Reading the interface between a minibinder and Staphylococcus aureus thiol peroxidase

The target, thiol peroxidase from Staphylococcus aureus: MTEITFKGGPIHLKGQQINEGDFAPDFTVLDNDLNQVTLADYAGKKKLISVVPSIDTGVCDQQTRKFNSEASKEEGIVLTISADLPFAQKRWCASAGLDNVITLSDHRDLSFGENYGVVMEELRLLARAVFVLDVDNKVVYKEIVSEGTDFPDFDAALAAYKNI

The starting binder, 68 residues long: DEALYQELYDYDARLVELYERRVEIFEKANSSPDSDEYWAQFDFIDEIIRNTEKDYDRVFDMWEEARR

Co-folded model of the target and the binder:
């Protein structure tokens, strides 16, 4: 059982741990209009998956903006996944003026969180994490942030994304 | 079905407020000398959240079935 902290409190991560070099597991999440989305829907594209505990907090806002602005310079796709409800994500995108950001909700089943090992058991939220997948869905970068209110290593994640 | 969609929207908004409150209580429980009281509050709001989530899921299943 992997341990991290969130706001200084201890957190136990739940789900299947995956590692760099593994082929990424599938997931079933919802878009902002309650439509089902899976990993296969993005087949053939390199992917930067930005995972946040709650989309409408300051650190999550900055993480989302940074990855989408920097990664949009590359062919590929950026996905922001959280356990926020789909309409909460939609309201956030609208209020932040980020209509071109893809936000996906893991709220219903925690399919992503369980399959990627990033469920914060105590809060039923996703840990702050970054996964970079190549076109065949092989994981080339994995980071789970040890204190959930800290930023991820943007430079490392973006370098991994650019190199594939 | 617009009525079911509106119910989902309303539950969504209510759950957001509950989730924000649960995080606040979690932080206080981990940082306060009165941690037993805050953990009791955490358990209480977690039960409310679970019950509200069950209602959300039931409405979601109804909405999903209606649009098939």
């Amino acid at each position: 059982m992997t341990e991290i902290t969130f706001k200084g409190g201890p957190i136990h991560l739940k789900g299947q741990q995956i590692n760099e070099g593994d082929f990424a597991p599938d997931f079933t999440v919802l878009d902002n209009d309650l439509n089902q989305v899976t990993l296969a829907d993005y087949a053939g594209k390199k992917k930067l998956i930005s995972v946040v505990p709650s989309i409408d907090t300051g650190v999550c806002d900055q993480q989302t903006r940074k990855f989408n602005s920097e990664a949009s310079k590359e062919e590929g796709i950026v996905l922001t996944i959280s356990a926020d409800l789909p309409f909460a994500q939609k309201r956030w995108c609208a209020s932040a003026g980020l209509d071109n950001v893809i936000t996906l909700s893991d709220h219903r089943d925690l399919s992503f969180g369980e399959n990627y090992g990033v469920v914060m058991e105590e809060l039923r939220l996703l840990a702050r994490a970054v996964f970079v997948l190549d076109v065949d869905n092989k994981v080339v970068y994995k980071e789970i942030v040890s204190e959930g209110t800290d930023f991820p290593d943007f430079d490392a994640a973006l370098a991994a994304y650019k190199n594939i | 079905d617009e009525a079911l969609y509106q119910e989902l929207y309303d539950y969504d908004a209510r759950l957001v407020e509950l989730y924000e409150r649960r995080v606040e209580i979690f932080e206080k429980a981990n940082s306060s000398p009165d941690s037993d009281e805050y953990w009791a509050q955490f358990d209480f709001i977690d039960e409310i959240i679970r019950n509200t989530e069950k209602d959300y899921d039931r409405v979601f299943d109804m909405w999903e079935e209606a649009r098939r």

The binder lays two helices across the target. Helix 1 runs from target Leu85, Phe87 and Arg91 to target Lys7 and Leu123, while helix 2 passes target Leu34 and Arg108. All structures and outcomes here are computed; none comes from an experiment. Each variant is compared with the working design, the best so far.

Binder Leu15, in helix 1, rests against target Leu85. What does Leu15Lys do?

Result: predicted affinity decreases. The lysine still reaches target Leu85, but a charged group probably suits that nonpolar neighbor less well.

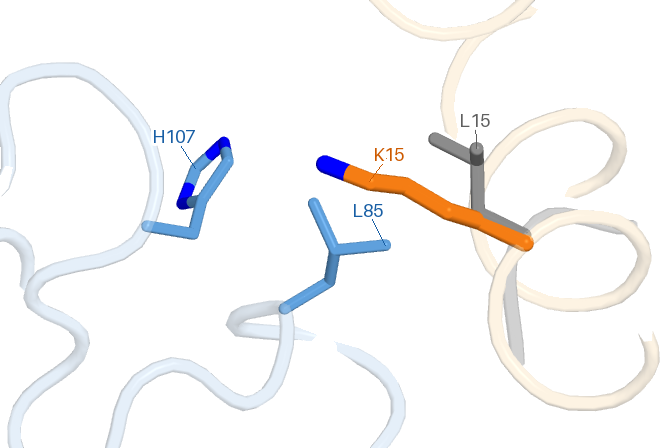
Leu15Lys near target Leu85 and His107, with the old side chain gray, the new one orange and target residues blue. Dashes in these pictures mark polar contacts in a single prediction; the text follows the consensus of the predictions, so the two can differ.

In helix 1, Tyr9 touches target Phe87, while Asp12 lies against target Leu85 and Phe87, hydrogen-bonds to the backbone of Phe87 and Ala88, and pairs with Arg91. In helix 2, Arg67 hydrogen-bonds to target Asn35. How does Tyr9Asn/Asp12Glu/Arg67Thr fare?

Result: predicted affinity is about the same. Glu12 keeps the backbone bonds but loses the salt bridge, Asn9 hydrogen-bonds to target Arg91, and Thr67 makes no lasting contact. Gains and losses may cancel.

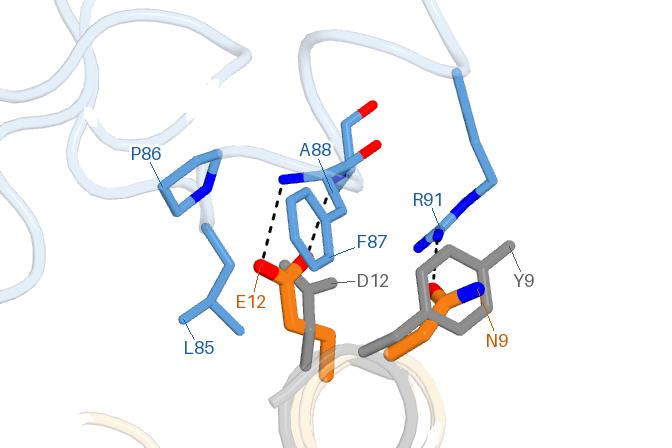
Asp12Glu and Tyr9Asn beside target Leu85, Phe87, Ala88 and Arg91.

Binder Tyr5 contacts target Leu34 and Phe87, which binder Leu8 only grazes. Binder Tyr19 hydrogen-bonds to target His107, and Glu53, in helix 2, skims target His107 and Arg124. What follows from Tyr5Ala/Leu8Tyr/Tyr19Leu/Glu53Arg?

Result: predicted affinity decreases sharply. Tyr8 takes over the contacts of Tyr5, but Leu19 loses touch with the target and Arg53 sets a positive charge beside target Arg124. Binder Asp12 also loses its backbone bonds. Repulsion and those lost bonds may both contribute.

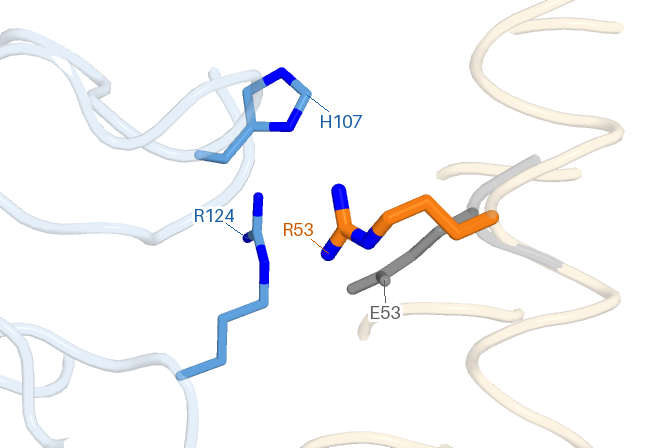
Glu53Arg next to target His107 and Arg124.

Binder Glu27, in helix 1, forms a salt bridge with target Lys7. What if it changes along with Leu8, Asp12 and Glu53, in Leu8Gly/Asp12His/Glu27Phe/Glu53Ala?

Result: a large decrease in predicted affinity, with no reliable placement of the binder. Three acids are gone and glycine tends to weaken helices, but the causes cannot be separated.

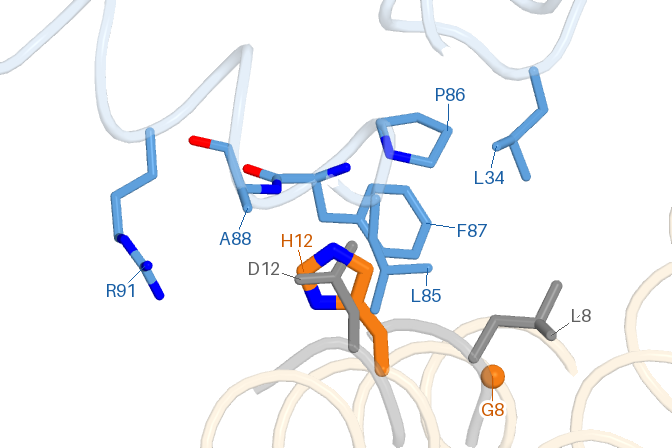
Asp12His and Leu8Gly with target Leu34, Leu85, Phe87 and Arg91.

Take binder Glu27 at target Lys7, Glu53 near target His107, and Arg67 at target Asn35. How does Glu27Tyr/Glu53Trp/Arg67Glu compare?

Result: predicted affinity decreases. Tyr27 touches target Lys7 without a salt bridge, Trp53 settles against target Leu85 and His107, and Glu67 loses the hydrogen bond. The added aromatic contact apparently does not repay the polar losses.

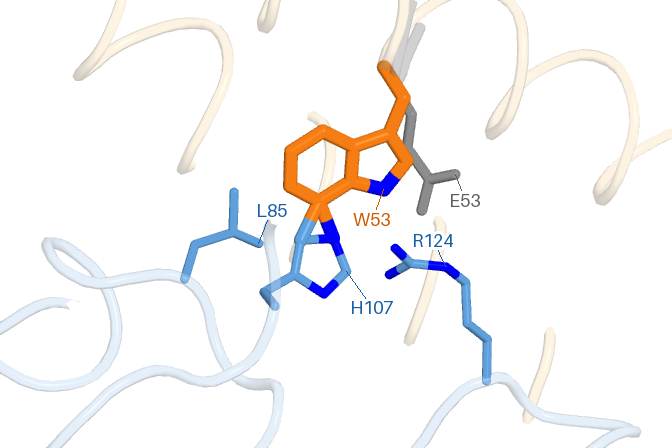
Glu53Trp among target Leu85, His107 and Arg124.

Binder Gln6 and Glu47 have no lasting target contacts, whereas Asp12 bonds to the target backbone and Arg91. What about Gln6Arg/Asp12His/Glu47Ala?

Result: here predicted affinity decreases. His12 touches target Leu85, Pro86 and Phe87, but the backbone bonds and salt bridge vanish. Arg6 and Ala47 stay clear of the target, making position 12 the likeliest cause.

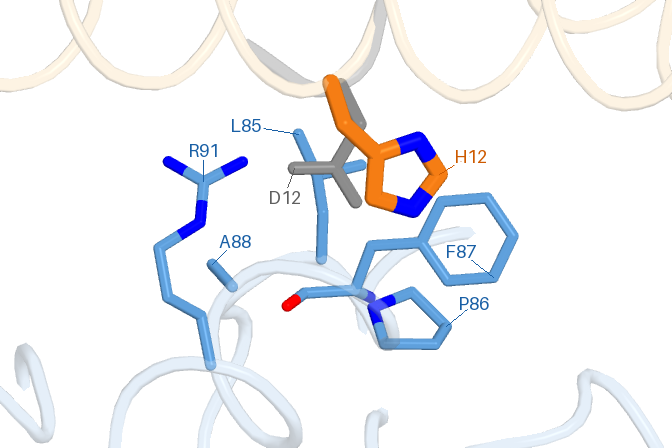
Asp12His beside target Leu85, Pro86, Phe87 and Arg91.

Binder Phe42, in helix 2, leans on target Leu123. What is the effect of Phe42Leu?

Result: predicted affinity decreases. Leucine makes no lasting target contact, so this position seems to need the reach of the ring.

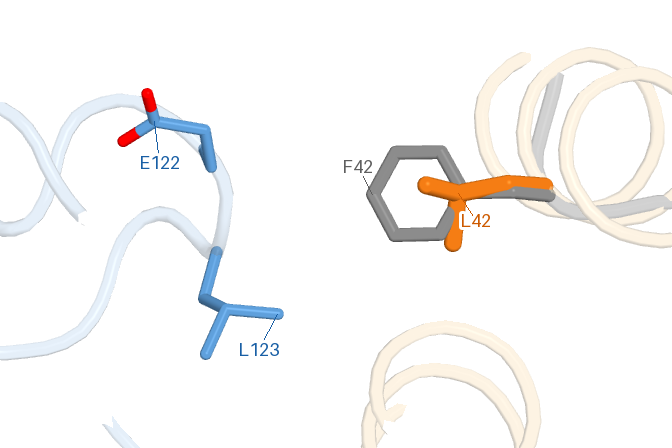
Phe42Leu near target Glu122 and Leu123.

Binder Ala13, in helix 1, just brushes target Arg91. Where does Ala13Leu lead?

Result: predicted affinity increases, and this variant becomes the working design. Leu13 lies against target Arg91, and binder Tyr9 now does too. Arginine has a nonpolar stem beneath its charged tip, which the larger side chain probably helps cover.

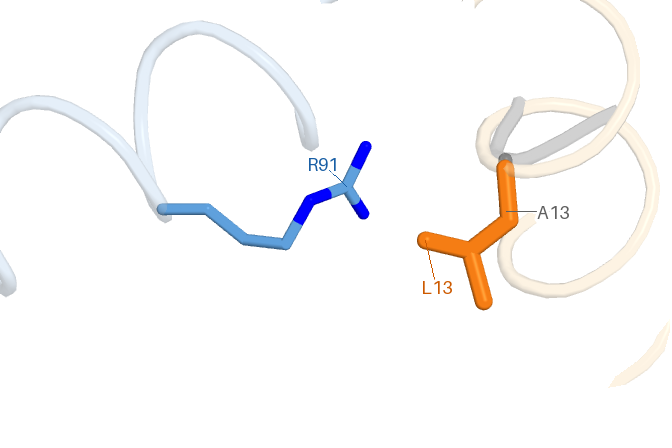
Ala13Leu beside target Arg91.

Binder Asp55, in helix 2, has no regular partner on the target. What happens with Asp55Gly?

Result: predicted affinity hardly moves. Glycine makes no contact either, and the substitution is not kept.

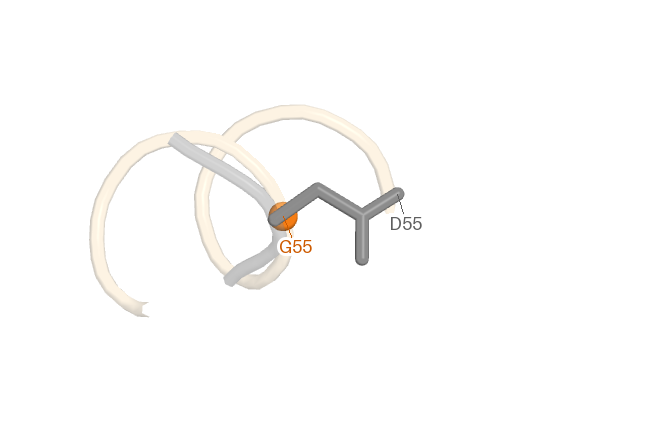
Asp55Gly, with no target residue close enough to draw.

In helix 1, Leu13 covers target Arg91 and Glu20 sits near the like charge of target Asp56. In helix 2, Glu53 skims target His107, and Phe60 contacts target Leu30, Leu34 and Arg108. How does Leu13Asp/Glu20Tyr/Glu53Asn/Phe60Val do?

Result: predicted affinity decreases, although Tyr20 and Asn53 gain hydrogen bonds to target Asp56 and His107, respectively. Asp13 only grazes target Arg91, and Val60 misses target Leu30. Giving up the helpful leucine is a plausible part of the cost.

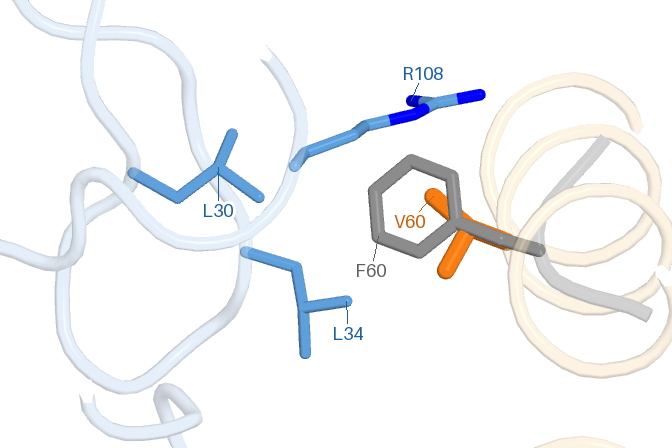
Phe60Val with target Leu30, Leu34 and Arg108.

Along helix 2, Arg50 and Lys54 stand clear of the target, and Asp57 brushes target Arg108. What comes of Arg50Lys/Lys54Arg/Asp57Gln?

Result: no clear change in predicted affinity. The swapped bases remain out of contact and Gln57 stays marginal, so the working design stands.

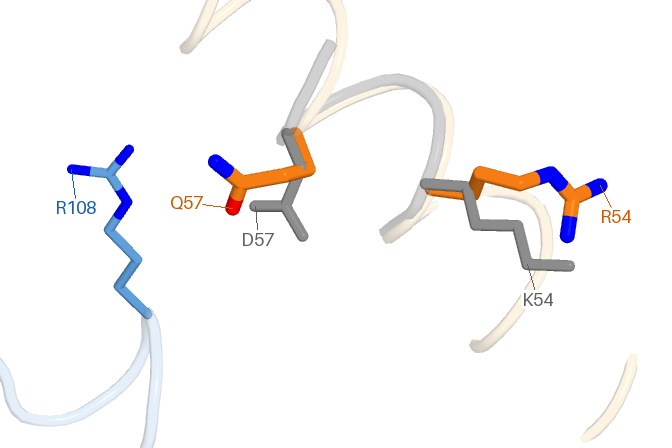
Asp57Gln and Lys54Arg near target Arg108.

Binder Tyr9 contacts target Phe87 and Arg91, and Arg22 hydrogen-bonds to the backbone of target Leu123. Binder Val23 meets target Lys7, and Trp63 meets target Leu34. What does Tyr9Leu/Arg22Ile/Val23Trp/Trp63Leu bring?

Result: predicted affinity decreases greatly, and the binder's position becomes uncertain. Isoleucine cannot supply the side-chain hydrogen bond and tryptophan may crowd position 23, but no single substitution can be blamed.

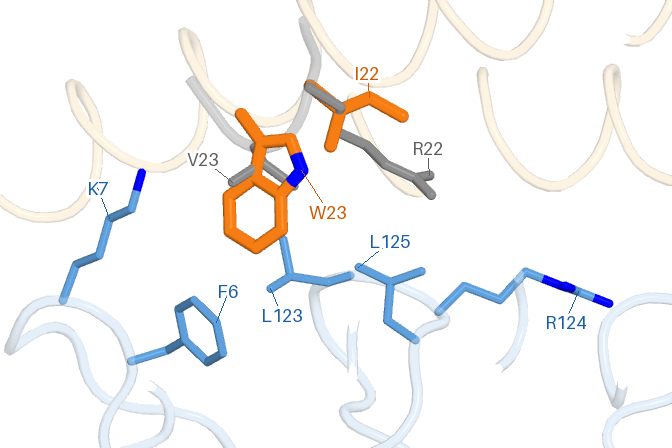
Val23Trp and Arg22Ile around target Phe6, Lys7, Leu123 and Arg124.

Binder Asp36, in helix 2, sits away from the target. How about Asp36Glu?

Result: predicted affinity is essentially unchanged. The longer acid finds no partner either and is not carried forward.

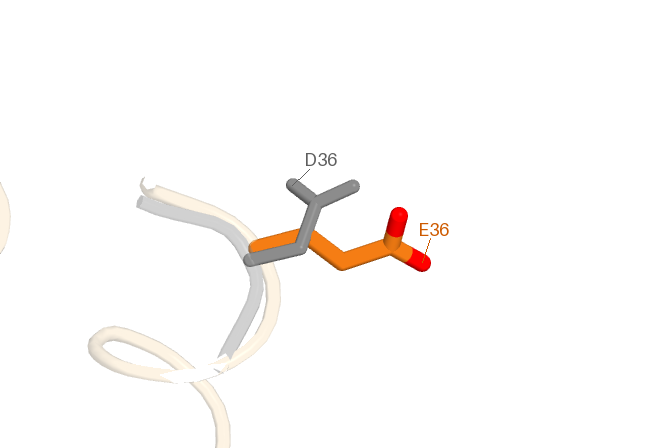
Asp36Glu, with no target residue within drawing range.

In helix 1, Tyr5 now touches target Phe87, Tyr19 hydrogen-bonds to target His107, and Asn30 rests on target Gly9. What is the outcome of Tyr5Arg/Tyr19Ile/Asn30His?

Result: predicted affinity increases, and all three enter the working design. Arg5 keeps target Phe87 and adds a salt bridge to Asp33, despite nearby Lys90. His30 spans target Gly9 and Pro10. Ile19 makes only glancing contacts, while binder Glu53 now hydrogen-bonds to target His107. The credit cannot be divided, but the Tyr19 bond appears dispensable.

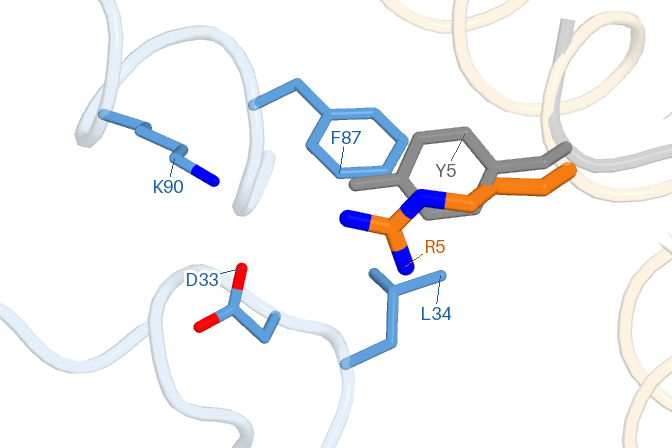
Tyr5Arg among target Asp33, Leu34, Phe87 and Lys90.

Binder Asp12 holds the target backbone and Arg91. In helix 2, Tyr56 touches target Leu85, and Asp61 pairs with target Arg108. How does Asp12Thr/Tyr56Ile/Asp61Gln turn out?

Result: a decrease in predicted affinity. Thr12 stays in contact without the backbone bonds or salt bridge, Ile56 keeps target Leu85, and Gln61 only grazes target Arg108. The binder's Arg5 salt bridge also disappears. These polar losses probably explain the decline.

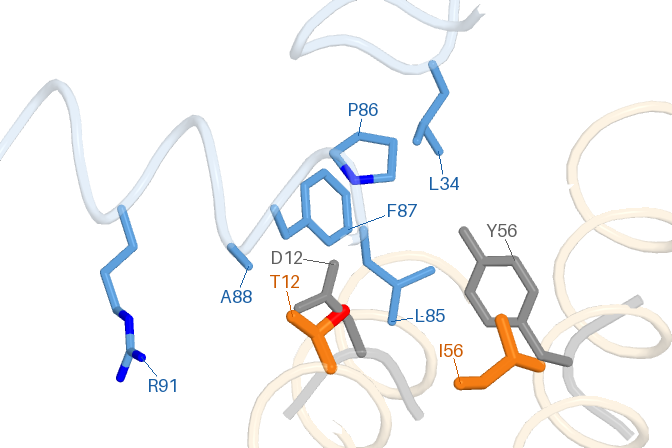
Asp12Thr and Tyr56Ile with target Leu85, Phe87, Ala88 and Arg91.

Binder Glu53 now hydrogen-bonds to target His107 and pairs with target Arg124. What does Glu53Ser do?

Result: predicted affinity stays about level, and Glu53 remains. Serine loses both interactions, while binder Tyr56 gains contact with target His107. Either that compensates or the bonds were worth little.

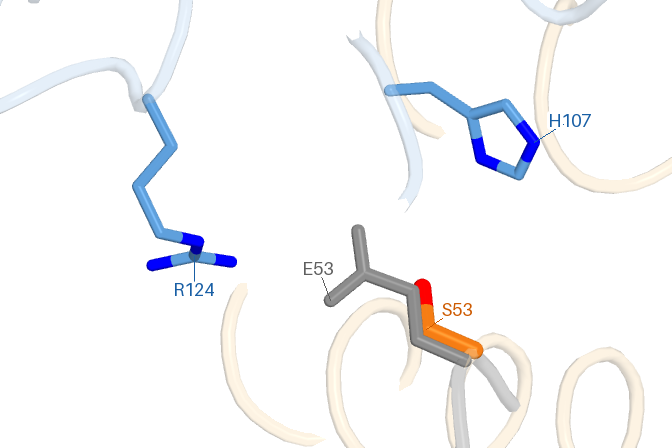
Glu53Ser near target His107 and Arg124.

Binder Ile25, in helix 1, is out of contact. Glu53 engages target His107 and Arg124, Asp57 now pairs with target Arg108, and Phe60 contacts target Leu30, Leu34 and Arg108. What follows from Ile25Leu/Glu53Asp/Asp57Gln/Phe60Met?

Result: predicted affinity increases, and all four are kept. Leu25 stays clear, Asp53 retains the bond to target His107, and Met60 keeps target Leu34 and Arg108. Gln57 hydrogen-bonds to both the backbone and side chain of target Arg108. This may help, though Asp57Gln appeared earlier in a variant with no gain, so context probably matters.

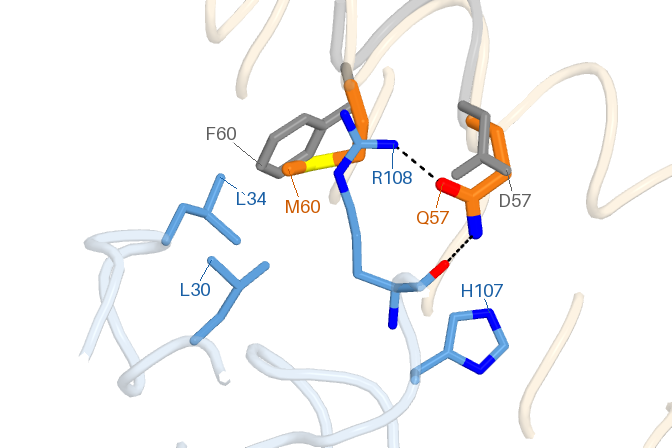
Phe60Met and Asp57Gln with target Leu30, Leu34, His107 and Arg108.

This variant is the overall best, with a confidently modelled interface and a large increase in predicted affinity over the start. It carries Tyr5Arg/Ala13Leu/Tyr19Ile/Ile25Leu/Asn30His/Glu53Asp/Asp57Gln/Phe60Met.

Its sequence: DEALRQELYDYDLRLVELIERRVELFEKAHSSPDSDEYWAQFDFIDEIIRNTDKDYQRVMDMWEEARR

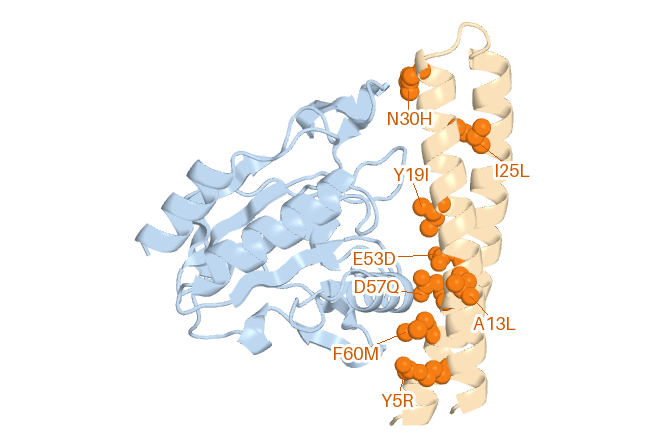
The final complex, with the target pale blue, the binder pale orange and side chains that differ from the start as orange spheres.

So what does this target want? The predictions favor an acid at binder position 12, bonded to the backbone of target Phe87 and Ala88. Single substitutions support nonpolar side chains nearby, Leu13 on target Arg91 and Leu15 on target Leu85, along with the ring of Phe42 on target Leu123.

With less direct evidence, they favor binder Arg5 by target Asp33, Arg22 at the backbone of target Leu123, and Glu27 by target Lys7. Binder Phe26, never varied, covers target Phe6, Gly9, Ile11 and Leu123. In helix 2, Met60 and Trp63 cover target Leu34, while Gln57, Asp61 and Glu64 give target Arg108 polar partners.

The predictions argue against a charge at binder position 15, a smaller side chain at 42 and, more tentatively, histidine or threonine at 12 and arginine or tryptophan at 53. Changes away from the interface, as at 36 and 55, make little predicted difference.